Side-chain replacements in an antibody Fv directed at a BrnT family toxin

The site on this BrnT family toxin from Alphaproteobacteria posed a mixed chemical problem. Its strands presented nonpolar side chains beside exposed backbone and charged loops, so an antibody had to cover greasy surface while satisfying the polar groups it buried. All structures and outcomes here were computed, and none was tested by experiment.

Target sequence: MDIEFDPAKDVANVAKHGLSLADAAEFDLSTAVVLVDDRFDYRETRYRAFGLVGGEARCLVFAVRGATIRAISYRRAHRKEIRRHGL

Starting Fv: VH: QVQLVQSGAEVRKPGASVTVSCKTSGYTFTDYYIVWVRQAPGQGLEWMGVINPDDGKTYFAQKFKGRVTLTRDTSTSTVFMELSSLRSDDTAIYYCARTQIPSGSIYQLTPFDFWGQGTLVTVSS VL: DIVMTQSPLSLPVTPGEAASISCRSSQSVQDSSGAYQLDWYLQKPGQSPQLLIYLNFLRHTGVPHRFSGSGSGTEFTLKISRVEAEDVGVYYCMQGLSPPTFGQGTKVEIK

Predicted structure:
């Protein structure tokens, strides 16, 4: 899966969440539940994916352009988010 | 497990109305839109309309405006589709399907990730 | 409304062969973000449609990797790298801009 990210956002993501956006390349979307991210009025459509990486629940926020996934945020998933979507 | 379970097959005469129900389970009912798609015998798929189960707002394909009503009952997690003034060419299998609620917009009504089993509606004289 | 045109409409295959289905849109199906709002569905005999591919190239949960979607502009392709007996049915592309519209379907069957 082709993943790109803004290096400045990667630095911020590591500082905030302790995970690199580059690590999102290990996230298999075909095993995840993917939702439109409607939490904010983004100027582009964003998606949230909830799934497991190495048995740990993760949440990836991404956008799509053409055939490229742009990773925006990558964090551990919260329990309430896991339960809300049937995980 | 996400499930959409539809009511059973119906037979009607032209001019009558029919209601098909779609009961959902395995997820939060108000977090996803429900769309309706039909398939005439031996034909392809035709999108009919959509309901937001949270507020009850609806949007319909132009072909069906005035004949289709979508409602929901949040206490039973069920959507209802009523088609009125039935004609013989309304004979079809009617499907409900779940789609994600986009950011306040009906413009992005994809994908349809879970589907009901379909309900055959036969309109004959 | 955006018209979706599939080819071929009938596709007999031998198990183990690759299969390719084309879908063309009458106008752009890109949203304002540049994503293609294009899905592929499979309807197996006697069953409801099931989602295979969304956003042109993303596989839905549980869909085998032998299914892949690609394309750009107004032309899109679903490929099955090695057709299995369970892959028979009718394949539909759909554009997800409002109002959603389906292609006319491609029937894949074992010859």
């Amino acid at each position: 899966m082709d993943i790109e990210f803004d290096p400045a956002k990667d630095v911020a993501n590591v500082a905030k969440h302790g995970l690199s956006l580059a690590d999102a390349a290990e996230f298999d979307l075909s095993t995840a539940v993917v939702l439109v991210d409607d939490r904010f009025d983004y100027r582009e459509t964003r998606y949230r994916a909830f799934g497991l990486v190495g048995g740990e629940a993760r949440c990836l926020v991404f956008a799509v352009r053409g055939a490229t996934i742009r990773a925006i945020s990558y964090r551990r998933a919260h329990r309430k988010e896991i339960r809300r979507h049937g995980l | 497990q996400v499930q959409l379970v539809q009511s059973g097959a119906e037979v009607r005469k032209p001019g009558a109305s029919v209601t098909v129900s779609c009961k959902t389970s395995g997820y939060t009912f108000t977090d996803y839109y429900i769309v309706w798609v039909r398939q005439a015998p031996g034909q392809g798929l035709e999108w009919m309309g959509v309901i937001n189960p949270d507020d009850g707002k609806t949007y319909f394909a132009q072909k069906f405006k005035g004949r289709v009503t979508l409602t929901r009952d949040t206490s039973t997690s069920t959507v209802f589709m009523e088609l009125s003034s039935l004609r013989s060419d309304d004979t079809a299998i009617y499907y409900c399907a779940r789609t994600q609620i986009p950011s306040g917009s009906i413009y992005q009504l994809t994908p349809f990730d879970f589907w009901g089993q379909g309900t055959l509606v036969t309109v004959s004289s | 409304d955006i018209v979706m045109t599939q080819s071929p409409l009938s596709l007999p295959v031998t198990p183990g062969e690759a299969a390719s289905i084309s879908c063309r849109s009458s106008q752009s199906v890109q949203d304002s973000s540049g994503a293609y709002q294009l899905d592929w569905y499979l309807q197996k005999p006697g069953q409801s449609p099931q989602l295979l591919i969304y956003l042109n190239f993303l596989r839905h949960t549980g869909v085998p990797h032998r299914f892949s979607g690609s394309g750009s502009g107004t032309e899109f392709t679903l490929k099955i790298s090695r057709v299995e007996a369970e892959d028979v049915g009718v394949y539909y592309c759909m554009q997800g801009l409002s109002p959603p519209t389906f292609g006319q379907g491609t029937k894949v069957e074992i010859k």

Numbering ran sequentially along each chain, without an antibody numbering scheme. Each mutant was made from and compared with the current lead, initially the starting Fv.

Binding was evaluated for heavy I101V with light L58M, and was predicted to suffer greatly. Heavy I101 in CDR-H3 had only grazed the target, whereas light L58 in CDR-L2 had packed against target L29, F62 and I69. The mutant could not be placed reliably; flexible methionine may have fitted that nonpolar patch less well.

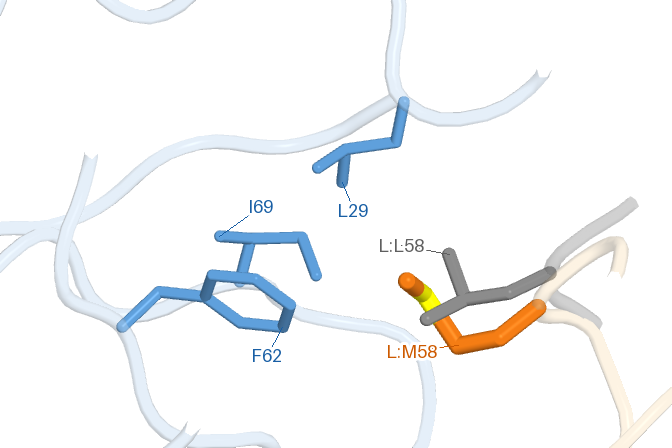
Light L58M beside target L29, F62 and I69, with the old side chain gray, the new one orange and target residues blue. Throughout, dashed lines are the polar contacts of just the one model drawn; only those that persist from model to model count as bonds in the text.

Light S33T with light T61G gave a much looser modelled hold. Light S33 in CDR-L1 and light T61 in CDR-L2 had hydrogen-bonded to the backbone of target T45 and A32, respectively. No dependable pose emerged, but glycine would lack the hydroxyl and threonine might crowd the serine's place.

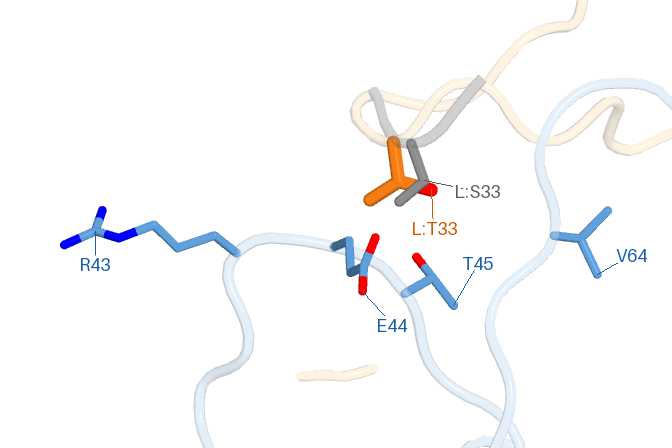
Light S33T, laid onto the earlier pose, near target R43, E44, T45 and V64.

With light D31E and light S33K, computed affinity declined. Light D31 had lain at the edge of target T45, and light S33 against target E44. Lysine might have paired with that glutamate, but no credible complex formed to support the idea.

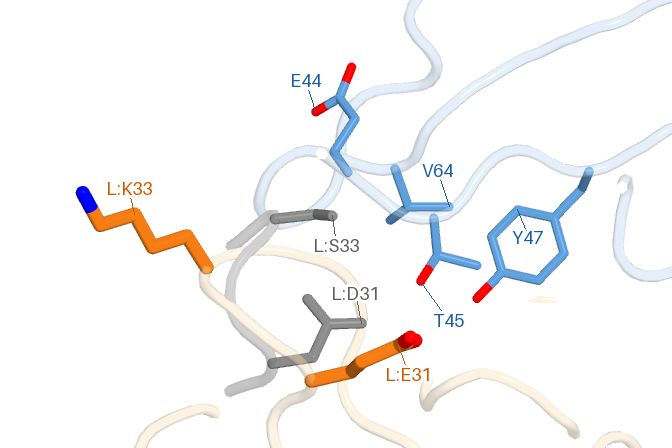
Light S33K and D31E near target E44, T45, Y47 and V64.

Light S33T with light Y54R appeared to hurt predicted binding badly. Framework residue light Y54 had covered target V34, an unpromising partner for charged arginine. The pose was unresolved, and light S33T, again accompanied, could not be blamed separately.

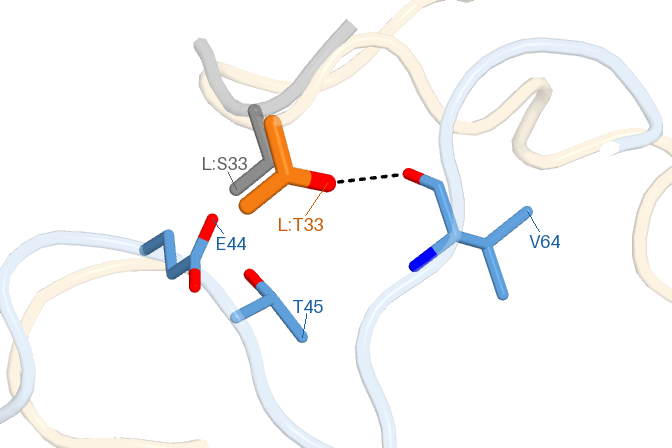
Light S33T near target E44, T45 and V64.

The heavy D31E, light Y54M mutant was expected to bind less avidly than the current lead. Heavy D31 in CDR-H1 had made no lasting contact, which pointed tentatively to loss of the ring over target V34, although the mutant's placement was uncertain.

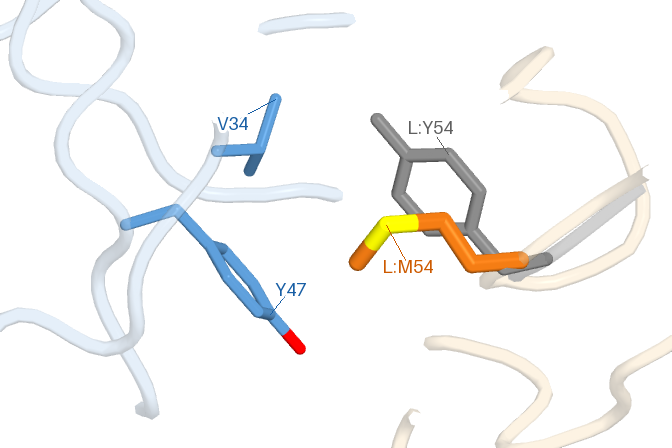
Light Y54M near target V34 and Y47.

Light Y36F with light L58I weakened predicted binding. Light Y36 in CDR-L1 had rested on target G66, and light L58 on the nonpolar patch. No trustworthy pose showed whether the missing hydroxyl or the shifted branching mattered.

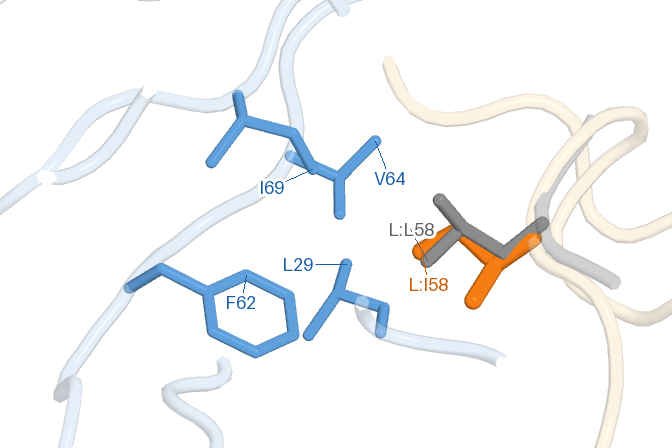
Light L58I near target L29, F62, V64 and I69.

Evaluation of heavy T28Y with heavy D31W predicted a severe loss of binding. Neither CDR-H1 residue had consistently touched the target, and the mutant lacked a reliable pose, so contacts offered no explanation.

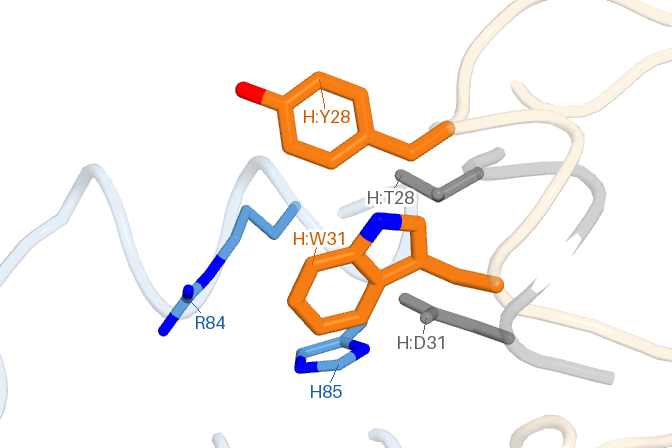
Heavy D31W and T28Y near target R84 and H85.

Heavy P102H with light R59L tightened the modelled hold. In CDR-H3, proline had skimmed target V36 and D38, while histidine skimmed target V36, T45 and Y47. In CDR-L2, leucine settled against target S30, which arginine had only brushed, perhaps because an uncharged side chain was easier to bury. The light S33 hydrogen bond and light Y54 packing were lost, but this mutant became the current lead.

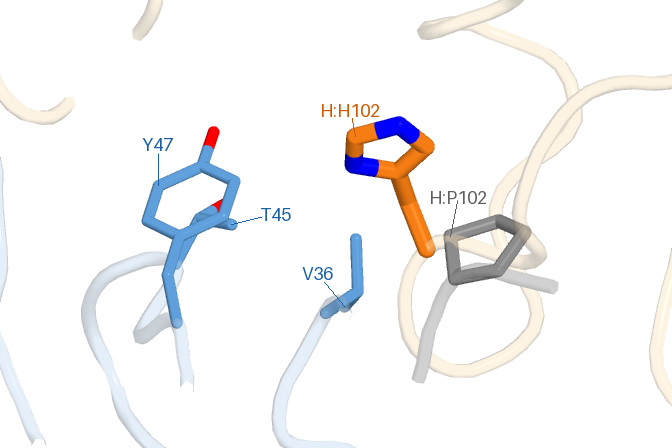
Heavy P102H near target V36, T45 and Y47.

Computed affinity fell sharply with heavy I101N and light D31P. Heavy I101 had just reached target V36, and light D31 had no stable contact. The complex could not be modelled convincingly; altered loop shapes were one possible cause.

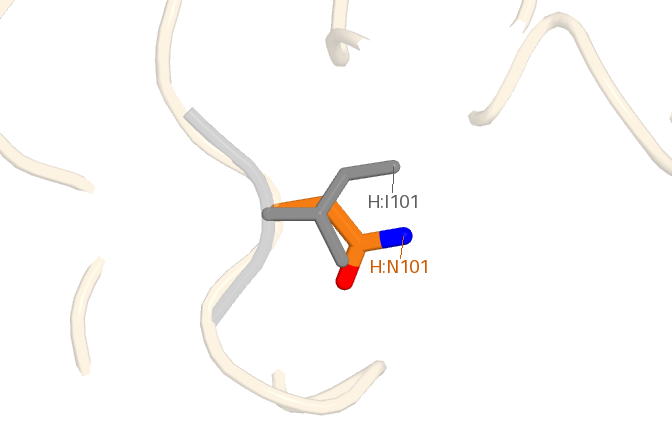
Heavy I101N, laid onto the earlier pose, with no target residue close enough to draw.

Heavy Q100L with heavy H102M seemed detrimental in the prediction. Glutamine had hydrogen-bonded to the backbone of target V34 and V36, whereas leucine, with no polar side chain, lost steady contact. Methionine packed on target V33, L35 and H85 and made a backbone hydrogen bond to target V34, while light-chain contacts shifted. The new contacts apparently did not compensate.

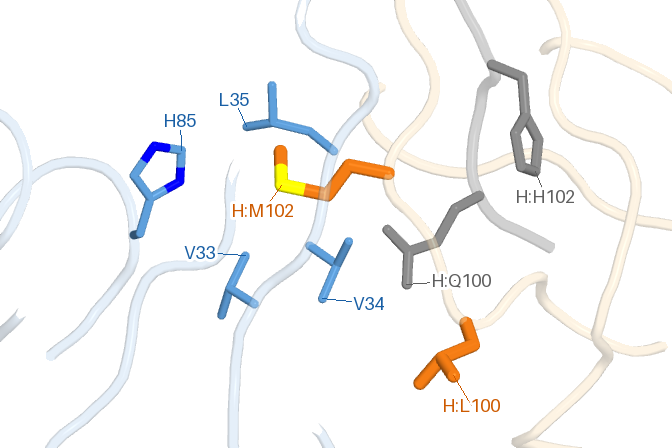
Heavy H102M and Q100L near target V33, V34, L35 and H85, with the old binder laid onto the new pose.

The light S32G, light F57L mutant was expected to bind less well than the current lead. Light position 32 stayed out of contact. In CDR-L2, leucine kept target A67 and I69 but exchanged target V64 for M1, suggesting that the broader ring had covered this surface better.

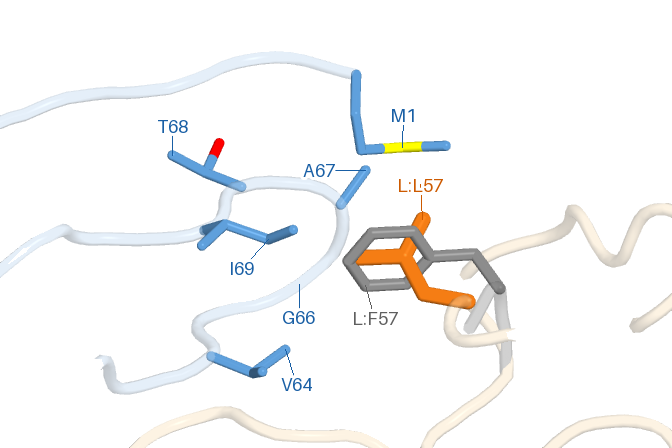
Light F57L near target M1, V64, A67 and I69.

Heavy D31G with light G34H greatly weakened predicted binding. Heavy D31 had been unengaged, but light G34 in CDR-L1 had shared a backbone hydrogen bond with target G66. That close approach may have left no room for histidine, though the mutant's pose was undetermined.

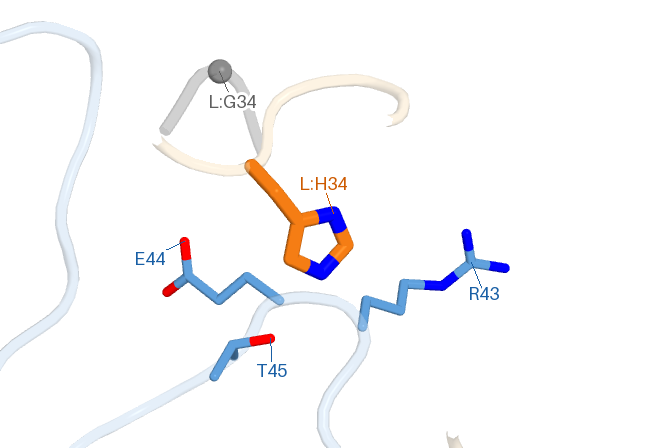
Light G34H, laid onto the earlier pose, near target R43, E44 and T45.

When light S33R with light F57L was evaluated, predicted binding dropped steeply. Serine had lightly touched target E44, T45, V64 and R65, and phenylalanine had packed on target V64, A67 and I69. No firm pose resulted. Like lysine and threonine, arginine was possibly too large for light position 33.

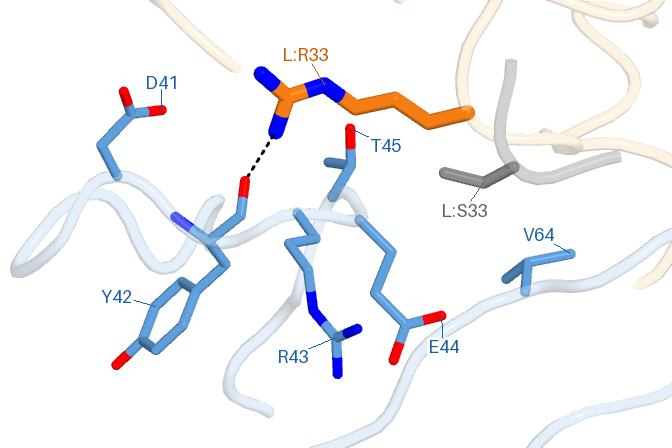
Light S33R near target R43, E44, T45 and V64.

Heavy Y32F with heavy Y33K produced a tighter computed hold. In CDR-H1, phenylalanine packed on target L35, which tyrosine had only grazed in the current lead, plausibly because a ring without a hydroxyl suited leucine. Heavy position 33 remained unengaged. The light S33 and Y54 contacts returned, light T61 gained packing on target T31, and both replacements were kept.

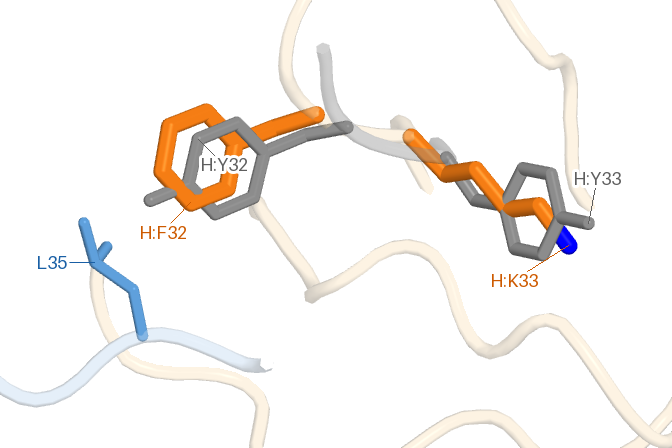
Heavy Y32F and Y33K near target L35.

With heavy D31W and light L55I, modelled affinity declined markedly. Heavy D31 had by then formed a salt bridge with target R84, on which tryptophan could only pack. Isoleucine in CDR-L2 kept target Y47 and added V64, but light S33 lost its hydrogen bond and light L58 left target L29. These polar and packing losses probably outweighed the gain.

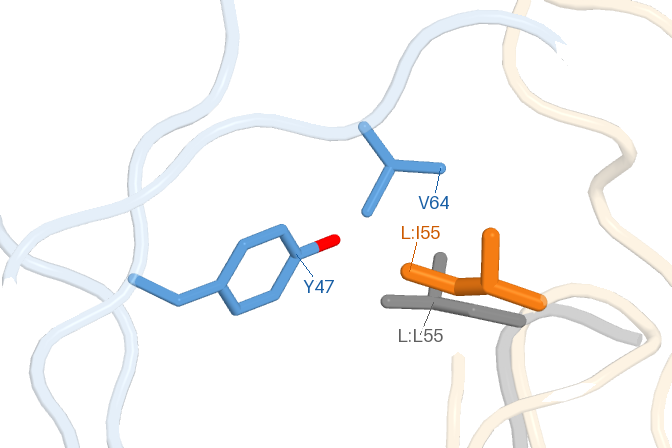
Light L55I near target Y47 and V64.

Light N56L with light G96S appeared to help predicted binding. Asparagine had made no steady contact, whereas leucine packed on target A67, plausibly extending the nonpolar face of CDR-L2. Light position 96 in CDR-L3 remained unengaged. Heavy H102 gained a hydrogen bond to target T45 and light F57 reached target T68, while the light S33 and Y54 contacts lapsed again. This mutant became the current lead.

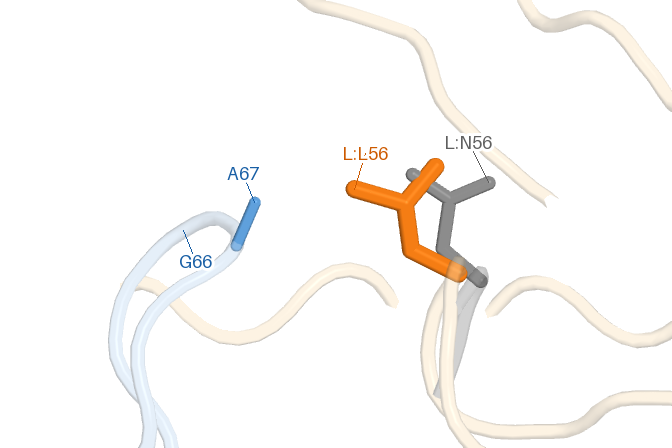
Light N56L near target G66 and A67.

The light L55F, light L58G mutant was expected to bind far less avidly. The leucines had packed on target Y47 and on target L29, F62 and I69, respectively. No reliable pose was found; phenylalanine may have crowded one site while glycine emptied the other.

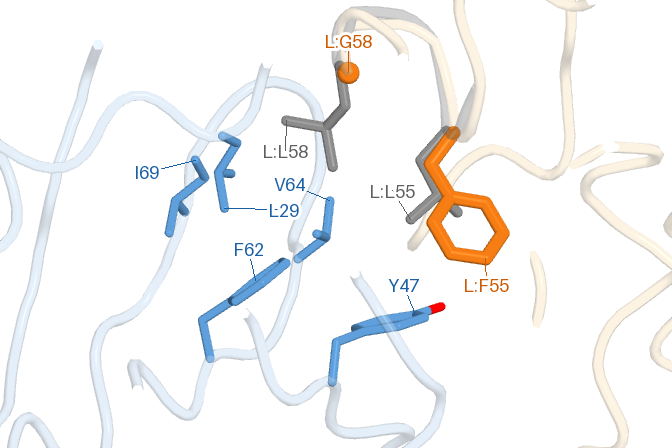
Light L55F and L58G, laid onto the earlier pose, near target L29, Y47, F62, V64 and I69.

Heavy P111L with light Q37L strengthened predicted binding. Neither original residue had held a contact, and only heavy L111 in CDR-H3 reached the target, brushing V34 and Y47. Heavy H102 now packed on and hydrogen-bonded to target Y47, and bonded to target T45 through its backbone instead of its side chain. The benefit was therefore possibly indirect, and both replacements were retained.

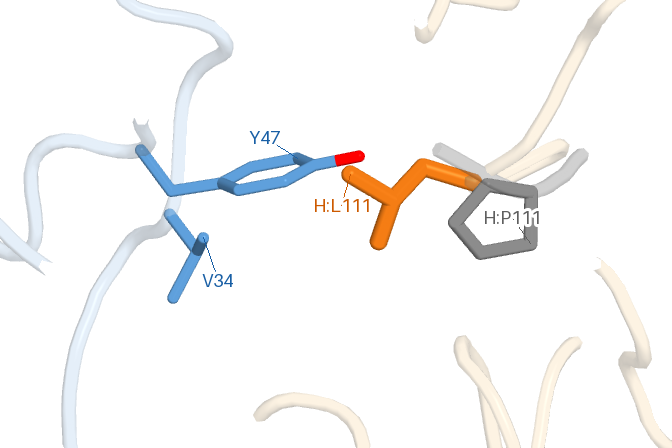
Heavy P111L near target V34 and Y47.

That mutant was the best design overall, with a confidently modelled interface and far better predicted binding than the starting Fv. It carried heavy Y32F, Y33K, P102H and P111L, and light Q37L, N56L, R59L and G96S.

Final Fv: VH: QVQLVQSGAEVRKPGASVTVSCKTSGYTFTDFKIVWVRQAPGQGLEWMGVINPDDGKTYFAQKFKGRVTLTRDTSTSTVFMELSSLRSDDTAIYYCARTQIHSGSIYQLTLFDFWGQGTLVTVSS VL: DIVMTQSPLSLPVTPGEAASISCRSSQSVQDSSGAYLLDWYLQKPGQSPQLLIYLLFLLHTGVPHRFSGSGSGTEFTLKISRVEAEDVGVYYCMQSLSPPTFGQGTKVEIK

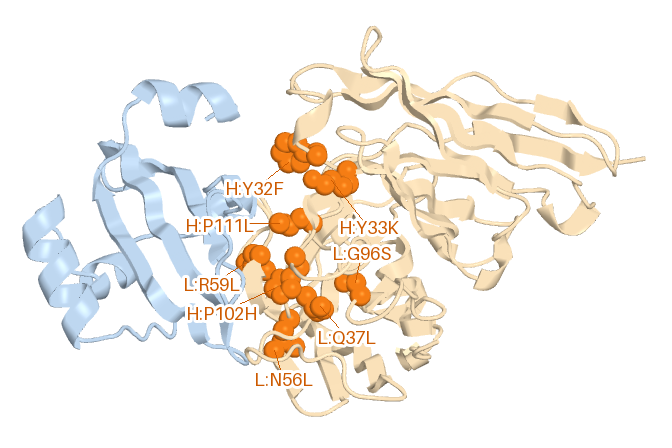
The final complex, with the target pale blue, the binder pale orange and side chains differing from the start as orange spheres.

Because replacements came in pairs, preferences at single positions remained inferences. The predictions favored a nonpolar light-chain face: light Y54 on target V34, leucines at light 55, 56, 58 and 59 on target Y47, A67, F62/I69 and S30, and light F57 across target V64 and A67 to I69. On the heavy chain they favored F32 against target L35, the Q100 amide on the backbone of target V34 and V36, and a polar H102 ring at target T45 and Y47. Light G34, T61 and G62 supplied further hydrogen bonds to the target backbone. The predictions argued against enlarging light S33 or G34, reshaping light L55 or L58, removing the rings at light 54 and 57, giving up the polar groups of heavy Q100 and light T61, or replacing heavy D31 near target R84.